A binder at this site on an archaeal DUF91 domain-containing protein faces two kinds of chemistry side by side: a nonpolar patch of leucines and aromatic rings, and a polar stretch of asparagines, lysines and aspartates that need partners if they are to give up water. The binder here is an antibody Fv. All effects on binding are estimated from modeled structures, and none has been tested by experiment.

Target sequence: MIKAKLIKHDRYVKELVSLIRPNYDSISTHIFLSNNKRVIGEIDIVAEKNGKIDVFEVKCSYRIYKARQQLRKIKKYLDKPINNFFFYCGSANLLHLINI

Starting Fv: VH: EVKLLESGGGLVQPGGSLKLSCAASGFTFKNYAMNWVRQAPGKGLEWIGEINIDGSKTNYTPSLKDKFIISRDNAKNTLYLQMIKVRSEDTALYYCVRELSPFIPFDSWGQGTLVTVSA VL: QAVVTQESALTTSPGETVTLTCRSSTGAVTTFNFANWVQEKPDHLFTGLIGGTSYRLPGVPARFSGSLIGDKAALTITGAQTEDEAIYFCALIYNRLLVFGGGTKLTVL

Co-folded model of the target and the binder:
């Protein structure tokens, strides 16, 4: 049962959306990645500004290597060009621009 | 190599108008948001505003919103700044600046064009 | 109404480490102010160095690094060189509003 971690993760996603919203034209959360008919992953946040898409991976703790792996997967399977890749560590309130 | 060349500066009387140009080369201009920044004599830098890749949206420093119009012509690789009813405090060097990403707005700079407003 | 404050002048020597700071009047600088650092050399030659607090732009020497130190954004030059003598501006982002600091004149003697 994934109750406490999932609730905390969703809280950090909402927190990040609130913090970045003034800087973006539109924001979507919980975007599914799929190939053909199968879901292969989930994007925490997709944000658009100036016609360009940024992607945000949210973790509760500072797991930058796991976040980088997830972002590489998003880069591989999302059928849209991605401008920037970000990692947010909720417990530290730190946002990193990641080079993928 | 990214190159930005501003032009159209010069002497203008208070209440007049002026349109500055910035010729871009060395990159795919239509793929980049752009900014204007100015520096008054002996003063620091002031961000004027930005324009998105297709020119459909602009954003300005609130106090400057009705003084300037930013536009672009992607077919001509040119960014523009229209100055409206200029005042003496608008005397400055005006810089064309390329935005690398939404949070890195000042990656490549032109050399500036001087606007002098005097009676 | 945010005011961004930098040291007016700093002096260092070749080979030394120097840190320039960037303070916000609204409170602590965080990664959500996306601090940017720009170098001005004579005559009005501007070059971007750091964006997004710590992201070093392509072509910028590795001796330049950006960080948060306490409540401020910081630009650190590790092993300063004579050609680093310049004016350094920081900029902070506040909900799409970009505000520059007054600039720091760095002298390398």

The prefixes H: and L: mark the heavy and light chains, and unprefixed residues belong to the target. Numbering is sequential along each chain. Each mutant is made from and compared with the template, the best design so far.

The first mutant swaps L:Arg96 to Leu in CDR-L3. The arginine forms a salt bridge with Asp25 and hydrogen bonds with Pro22 and Asn23, while lying near the like-charged Lys49. The mutant ranks far lower, and no reliable complex is predicted. Leucine cannot pair with Asp25, a loss that probably outweighs any relief of repulsion.

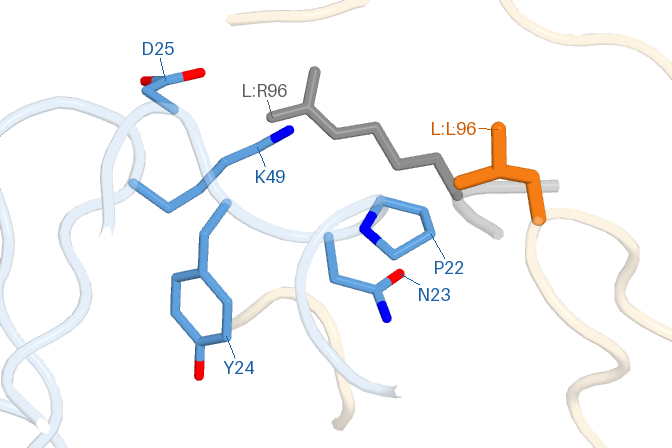
L:Arg96 to Leu beside Pro22, Asn23, Asp25 and Lys49, with the old side chain gray, the new one orange and target residues blue. Throughout, dashed lines are the polar contacts of just the one model drawn; some don't hold up in repeat predictions, and the text doesn't count them.

H:Ala33 to Glu in CDR-H1 comes with L:Phe34 to Thr in CDR-L1; the original residues rest against Asn50 and Leu95, respectively. Predicted binding is greatly reduced, and the Fv's placement becomes uncertain. Crowding at Asn50 or lost nonpolar cover on Leu95 could be responsible.

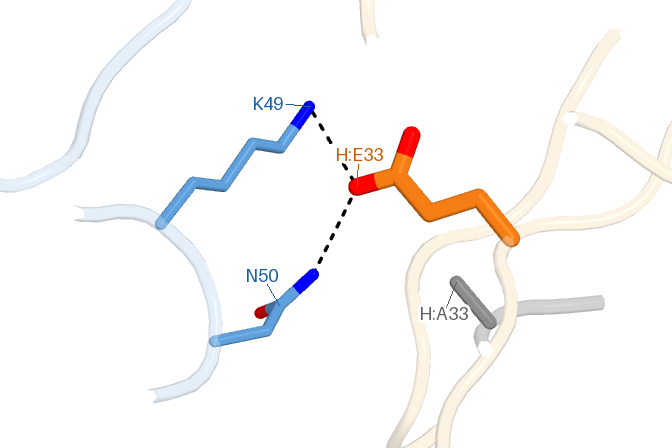
H:Ala33 to Glu near Lys49 and Asn50.

In CDR-H3, H:Glu99 to Pro is paired with H:Ser101 to Asn. The glutamate hydrogen-bonds to Asn50, and the serine grazes Asn83 and Asn84. This pair comes out far behind in the prediction, without a dependable binding mode. Proline removes the carboxylate and may distort the loop, though its effect is not isolated.

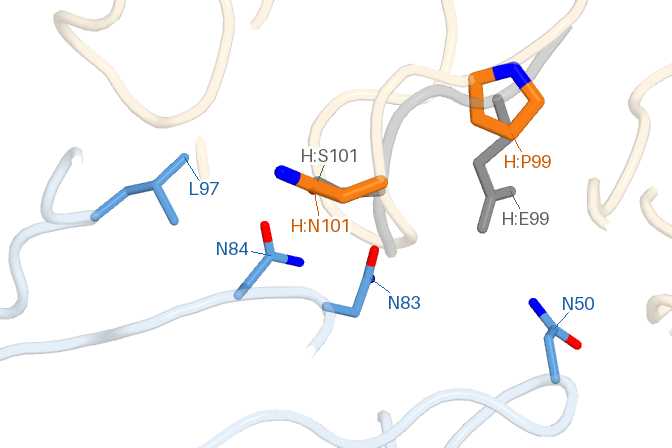
H:Glu99 to Pro and H:Ser101 to Asn, overlaid on the template's pose near Asn50, Asn83 and Asn84.

L:Tyr55 to Asn replaces a CDR-L2 ring that lies against Leu97. The mutant ranks much lower and cannot be placed with confidence. The short, polar asparagine probably fails to maintain that packing.

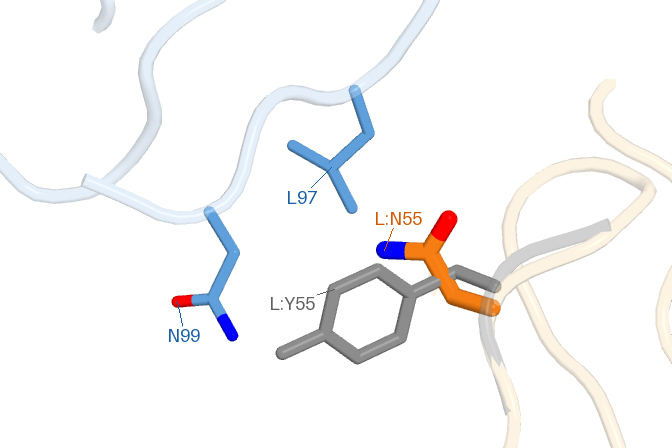
L:Tyr55 to Asn, overlaid on the template's pose near Leu97 and Asn99.

H:Ile53 to Ala shortens a CDR-H2 side chain in contact with Asn50. Predicted binding is sharply reduced. No trustworthy complex emerges, but the result suggests that bulk is useful here even against a polar residue.

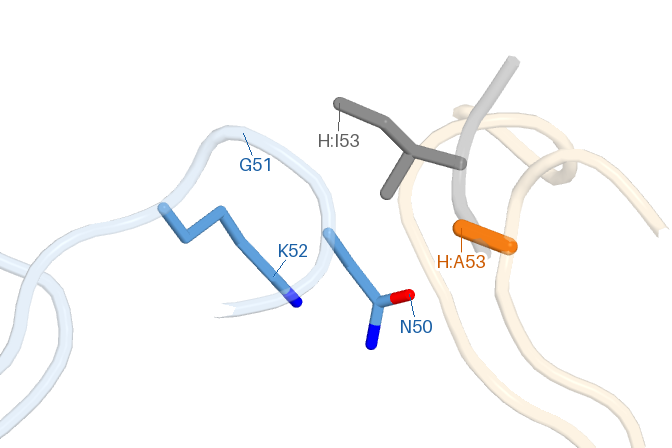
H:Ile53 to Ala beside Asn50, Gly51 and Lys52.

The next mutant combines H:Leu100 to Ile in CDR-H3 with L:Ile93 to Pro and L:Asn95 to Leu in CDR-L3. The first two residues skim Asn83 and Asn23, respectively, and the third sits against Pro22. It ranks far lower, with its orientation on the target unresolved. Proline may reshape the loop carrying L:Arg96, although any of the swaps could contribute.

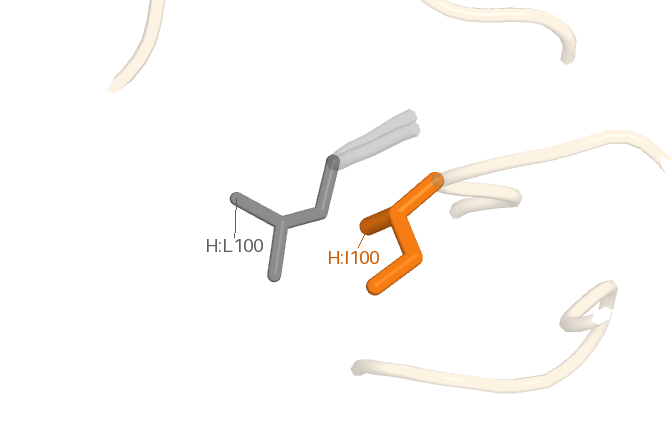
H:Leu100 to Ile, with no target residue close enough to draw.

L:Leu98 to Trp enlarges a CDR-L3 residue that has no consistent contact with the target. Predicted binding is improved, and this mutant replaces the starting Fv as the template. The tryptophan also stays off the target, but H:Glu50 gains a hydrogen bond to Asn50, H:Lys57 packs against Asp25, and H:Pro102 meets Asn83. The effect is probably indirect, perhaps through the fit between the two variable domains.

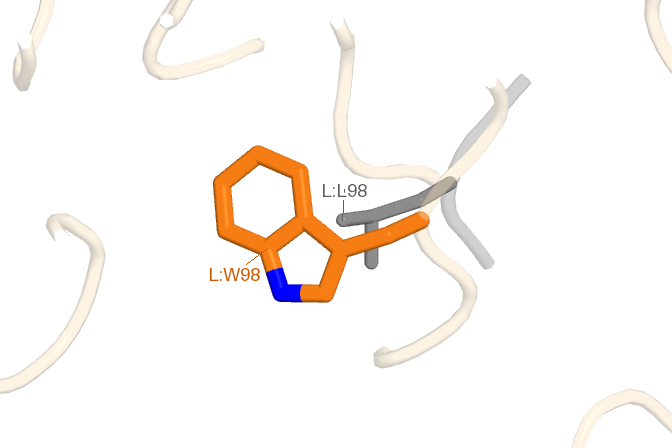
L:Leu98 to Trp, with no target residue in drawing range.

H:Phe103 to Leu and H:Ile104 to Met alter neighbors in CDR-H3. The phenylalanine contacts Asn23, Tyr24 and Lys49, while the isoleucine just reaches Leu97. The pair ranks higher and is carried forward. Leucine keeps only Tyr24, and methionine brushes Asn84 and Leu97. Backbone hydrogen bonds appear from H:Leu100 to Lys52 and from L:Asn95 to Asn23, while L:Thr31 loses its bond to Leu95. A smaller residue at H:103 may let the surrounding loops settle closer, but neither swap is tested alone.

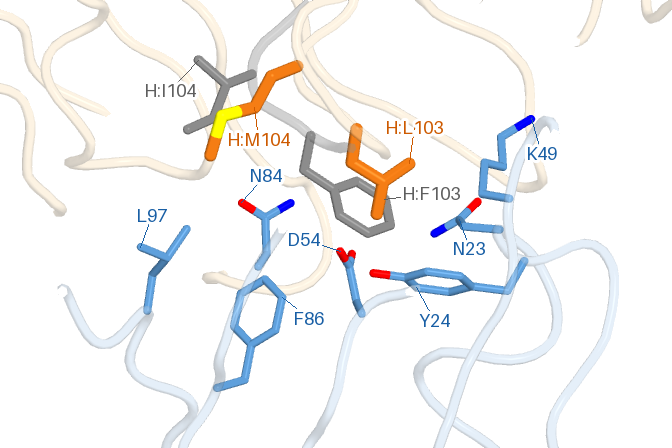
H:Phe103 to Leu and H:Ile104 to Met among Asn23, Tyr24, Lys49, Asn84 and Leu97.

L:Thr31 to Ser changes a CDR-L1 residue resting on Leu95, and L:Gly52 to Pro changes a CDR-L2 residue with no lasting target contact. Together they come out ahead in the prediction and enter the template. Serine keeps the packing and restores the hydrogen bond to the Leu95 backbone, while proline lies against Phe86 and Leu97. These gains at the nonpolar patch plausibly outweigh contacts lost elsewhere, including those of H:Ser101 with Asn83 and Asn84.

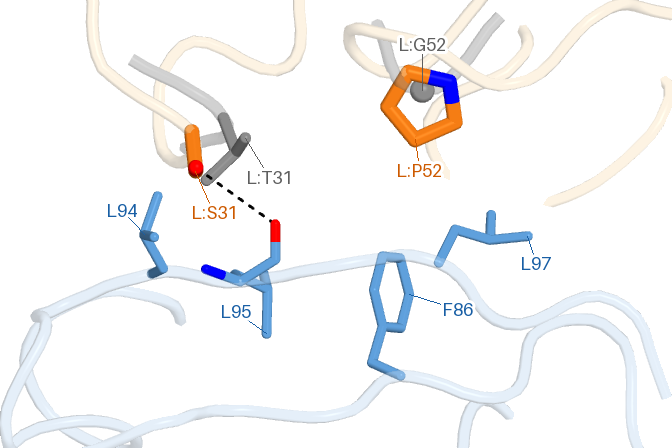
L:Thr31 to Ser and L:Gly52 to Pro near Phe86, Leu95 and Leu97.

H:Leu100 to Gly is then combined with L:Tyr55 to Gln. The leucine's backbone bonds to Lys52, and the tyrosine covers Leu97. Predicted binding is essentially unchanged, so the template stays. Glycine loses that bond, but H:Tyr32 now packs against Lys52, and glutamine still contacts Leu97. Its extra length over asparagine may explain the tolerance, although the template has also changed since that swap.

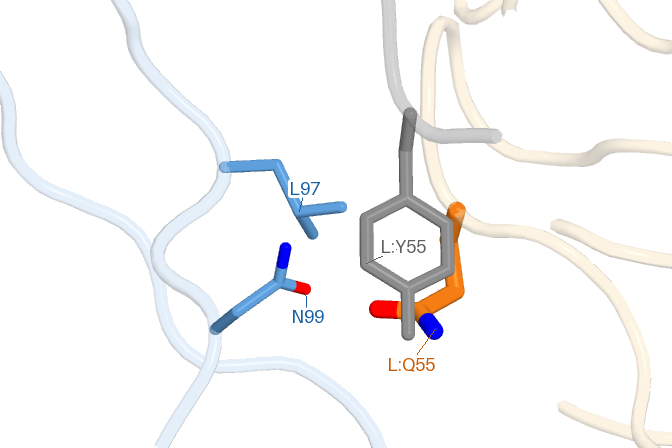
L:Tyr55 to Gln beside Leu97 and Asn99.

H:Ser101 to Arg lengthens a side chain that only grazes Asn83 and Asn84. The mutant ranks about level and is not kept. Arginine hydrogen-bonds to Asn84 and the Asn83 backbone, while L:Arg96 loses its packing on Pro22. The cost of ordering and desolvating a long, charged side chain may cancel the new bonds.

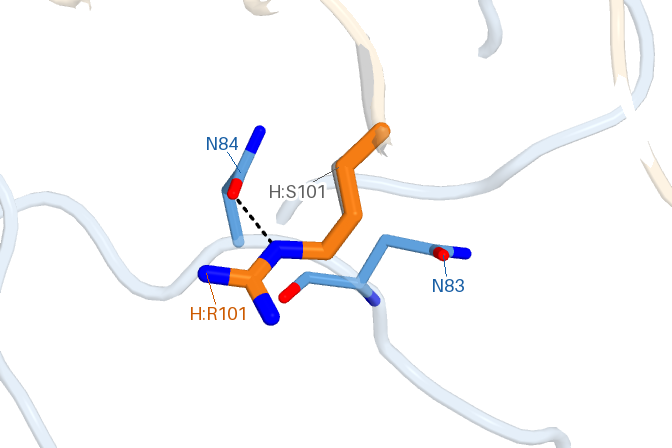
H:Ser101 to Arg beside Asn83 and Asn84.

Another mutant joins H:Tyr32 to Arg and H:Ala33 to Gly in CDR-H1 with H:Leu100 to Gly. The tyrosine lightly touches Lys52, the alanine contacts Asn50, and the leucine's backbone bonds to Lys52. It ranks higher and becomes the template. Arginine packs against Lys52 despite their like charges, and both glycines make only marginal contact. H:Ile53 gains packing on Asn50 and H:Glu99 on Lys49, while H:Asn31 and H:Glu50 lose hydrogen bonds. Because H:Gly100 earlier appeared in a neutral pair, the CDR-H1 swaps seem the likelier cause, perhaps by reseating the heavy chain around Asn50.

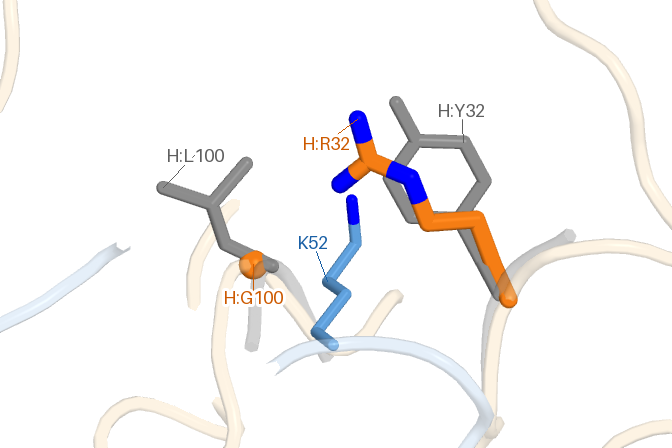
H:Tyr32 to Arg and H:Leu100 to Gly near Lys52, with the earlier binder overlaid on the mutant's pose.

H:Ser101 to Thr adds a methyl group to a residue now resting against Asn83. Predicted binding is about the same, and serine is retained. Threonine makes the same contact, so the methyl apparently adds little.

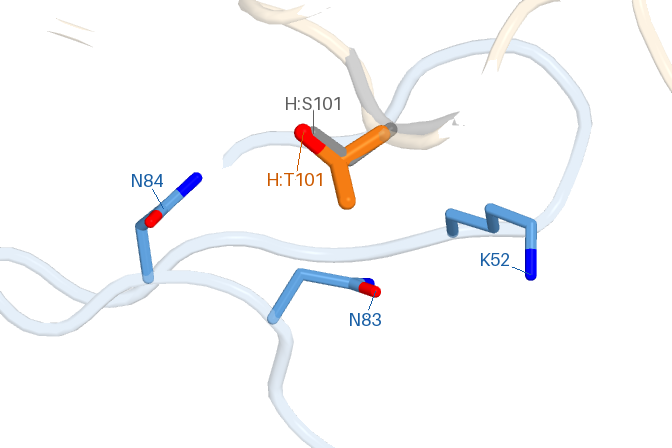
H:Ser101 to Thr near Lys52, Asn83 and Asn84.

L:Ile93 to Thr puts a smaller, polar residue where isoleucine meets Asn23. The ranking hardly moves, and the template stands. Threonine scarcely reaches Asn23, but H:Leu103 and L:Phe34 now contact it, which may compensate.

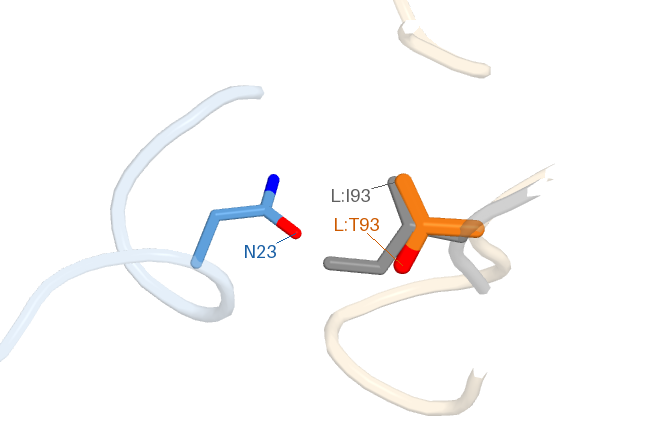
L:Ile93 to Thr beside Asn23.

H:Glu99 to Asp shortens an acid that packs and forms a salt bridge with Lys49 and hydrogen-bonds to Asn50. The mutant comes out even in the prediction and is set aside. Aspartate keeps only the Asn50 bond, suggesting that this salt bridge is dispensable, perhaps because H:Glu50 also pairs with Lys49.

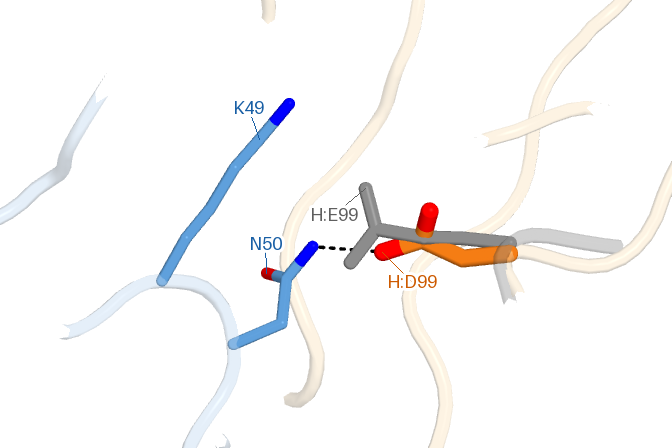
H:Glu99 to Asp beside Lys49 and Asn50.

H:Ile53 to Glu accompanies H:Gly100 to Lys. The isoleucine engages Asn50 through packing and a backbone hydrogen bond, while the glycine skims Lys52 and Asn83. Predicted binding is reduced, and neither swap is kept. Glutamate preserves both Asn50 interactions, lysine grazes Lys52, and L:Arg96 loses its packing on Lys49. These contacts explain little; desolvation of the glutamate or repulsion between the lysines may contribute.

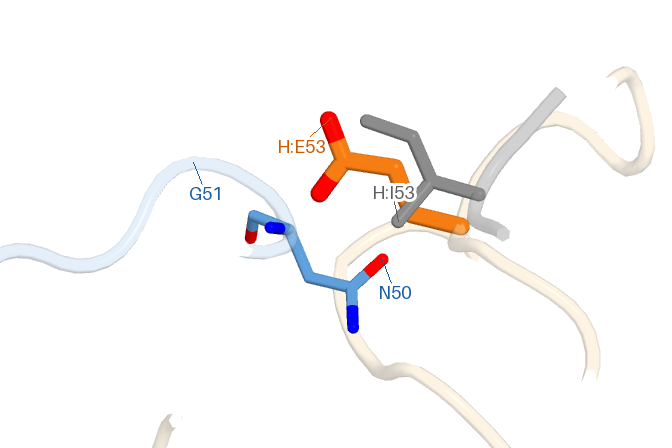
H:Ile53 to Glu beside Asn50 and Gly51.

L:Phe34 to Val is paired with L:Arg96 to Trp. The phenylalanine covers Phe86 and Leu95, while the arginine engages Pro22 through Asp25 and lies against Lys49. The mutant falls far behind in the prediction and is discarded. Valine has no stable target contact, and tryptophan merely brushes Pro22. Both losses probably matter, and the earlier leucine swap supports a role for the arginine's polar bonds.

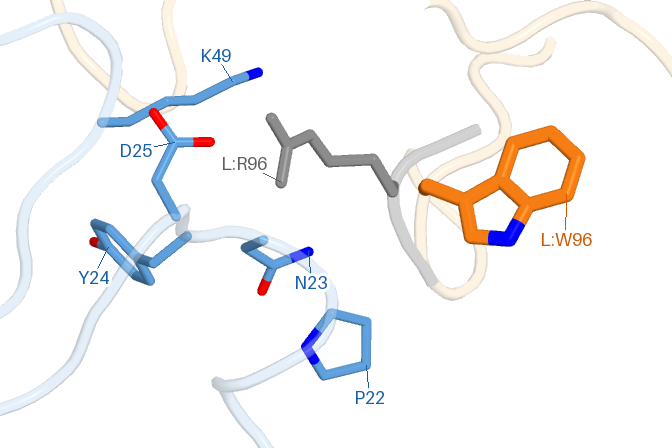
L:Arg96 to Trp near Pro22, Asn23, Tyr24, Asp25 and Lys49.

H:Gly100 to Glu comes with L:Pro52 to Gly. In the template, the glycine lightly touches Lys52 and Asn83, and the proline rests against Asn84. This mutant ranks far lower, leaving the template in place. Glutamate gains a backbone hydrogen bond to Lys52, but L:Gly52 only grazes Leu97, and packing on Lys52, Lys49 and Phe86 is lost elsewhere. Removing proline's bulk and rigidity may loosen the interface, though the glutamate could share responsibility.

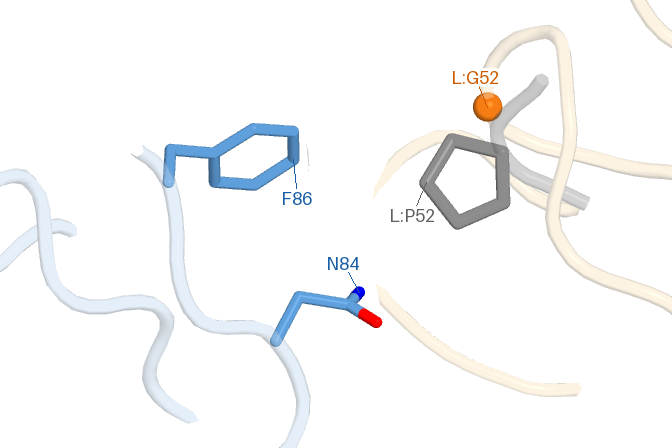
L:Pro52 to Gly near Asn84 and Phe86.

The best design overall carries H:Arg32, H:Gly33, H:Gly100, H:Leu103, H:Met104, L:Ser31, L:Pro52 and L:Trp98. It ranks far higher than the starting Fv, and its interface is predicted with confidence.

Final Fv: VH: EVKLLESGGGLVQPGGSLKLSCAASGFTFKNRGMNWVRQAPGKGLEWIGEINIDGSKTNYTPSLKDKFIISRDNAKNTLYLQMIKVRSEDTALYYCVREGSPLMPFDSWGQGTLVTVSA VL: QAVVTQESALTTSPGETVTLTCRSSTGAVTSFNFANWVQEKPDHLFTGLIGPTSYRLPGVPARFSGSLIGDKAALTITGAQTEDEAIYFCALIYNRLWVFGGGTKLTVL

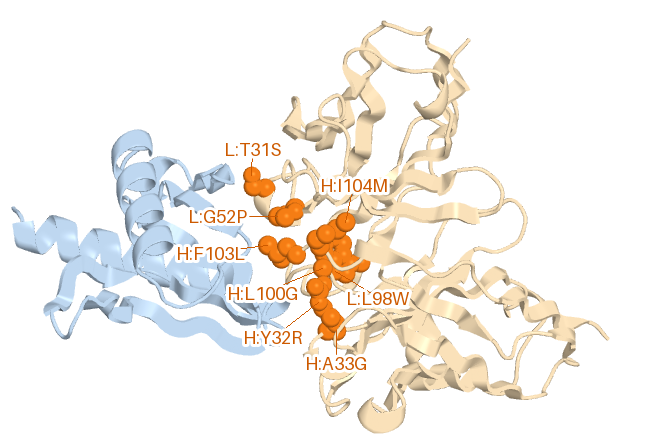
The whole final complex, with the target pale blue, the binder pale orange and side chains that differ from the start as orange spheres.

On the nonpolar patch, the predictions favor hydrophobic cover. L:Phe32, never varied, spans Leu16, Leu19, Ile20, Tyr88 and Leu95, while L:Phe34 and H:Leu103 extend the cover to Phe86 and Tyr24. At its edge they favor a small hydroxyl at L:31 together with proline at L:52, and a side chain at L:55 long enough to reach Leu97. On the polar stretch they favor arginine at L:96 facing Asp25, an acid at H:50 facing Lys49, and both a hydrogen-bonding acid at H:99 and nonpolar bulk at H:53 beside Asn50. Arginine at H:32 and glycines at H:33 and H:100 are favored as a group, and tryptophan at L:98 helps without touching the target, whereas extra hydrogen bonds from H:101 bring no predicted gain. The predictions argue against hydrophobic replacements for L:Arg96 and short side chains at H:53 or L:55. Less certainly, since the evidence comes from combined swaps, they also disfavor shrinking L:Phe34, adding charge at H:33, H:53 or H:100, and placing proline at H:99 or L:93.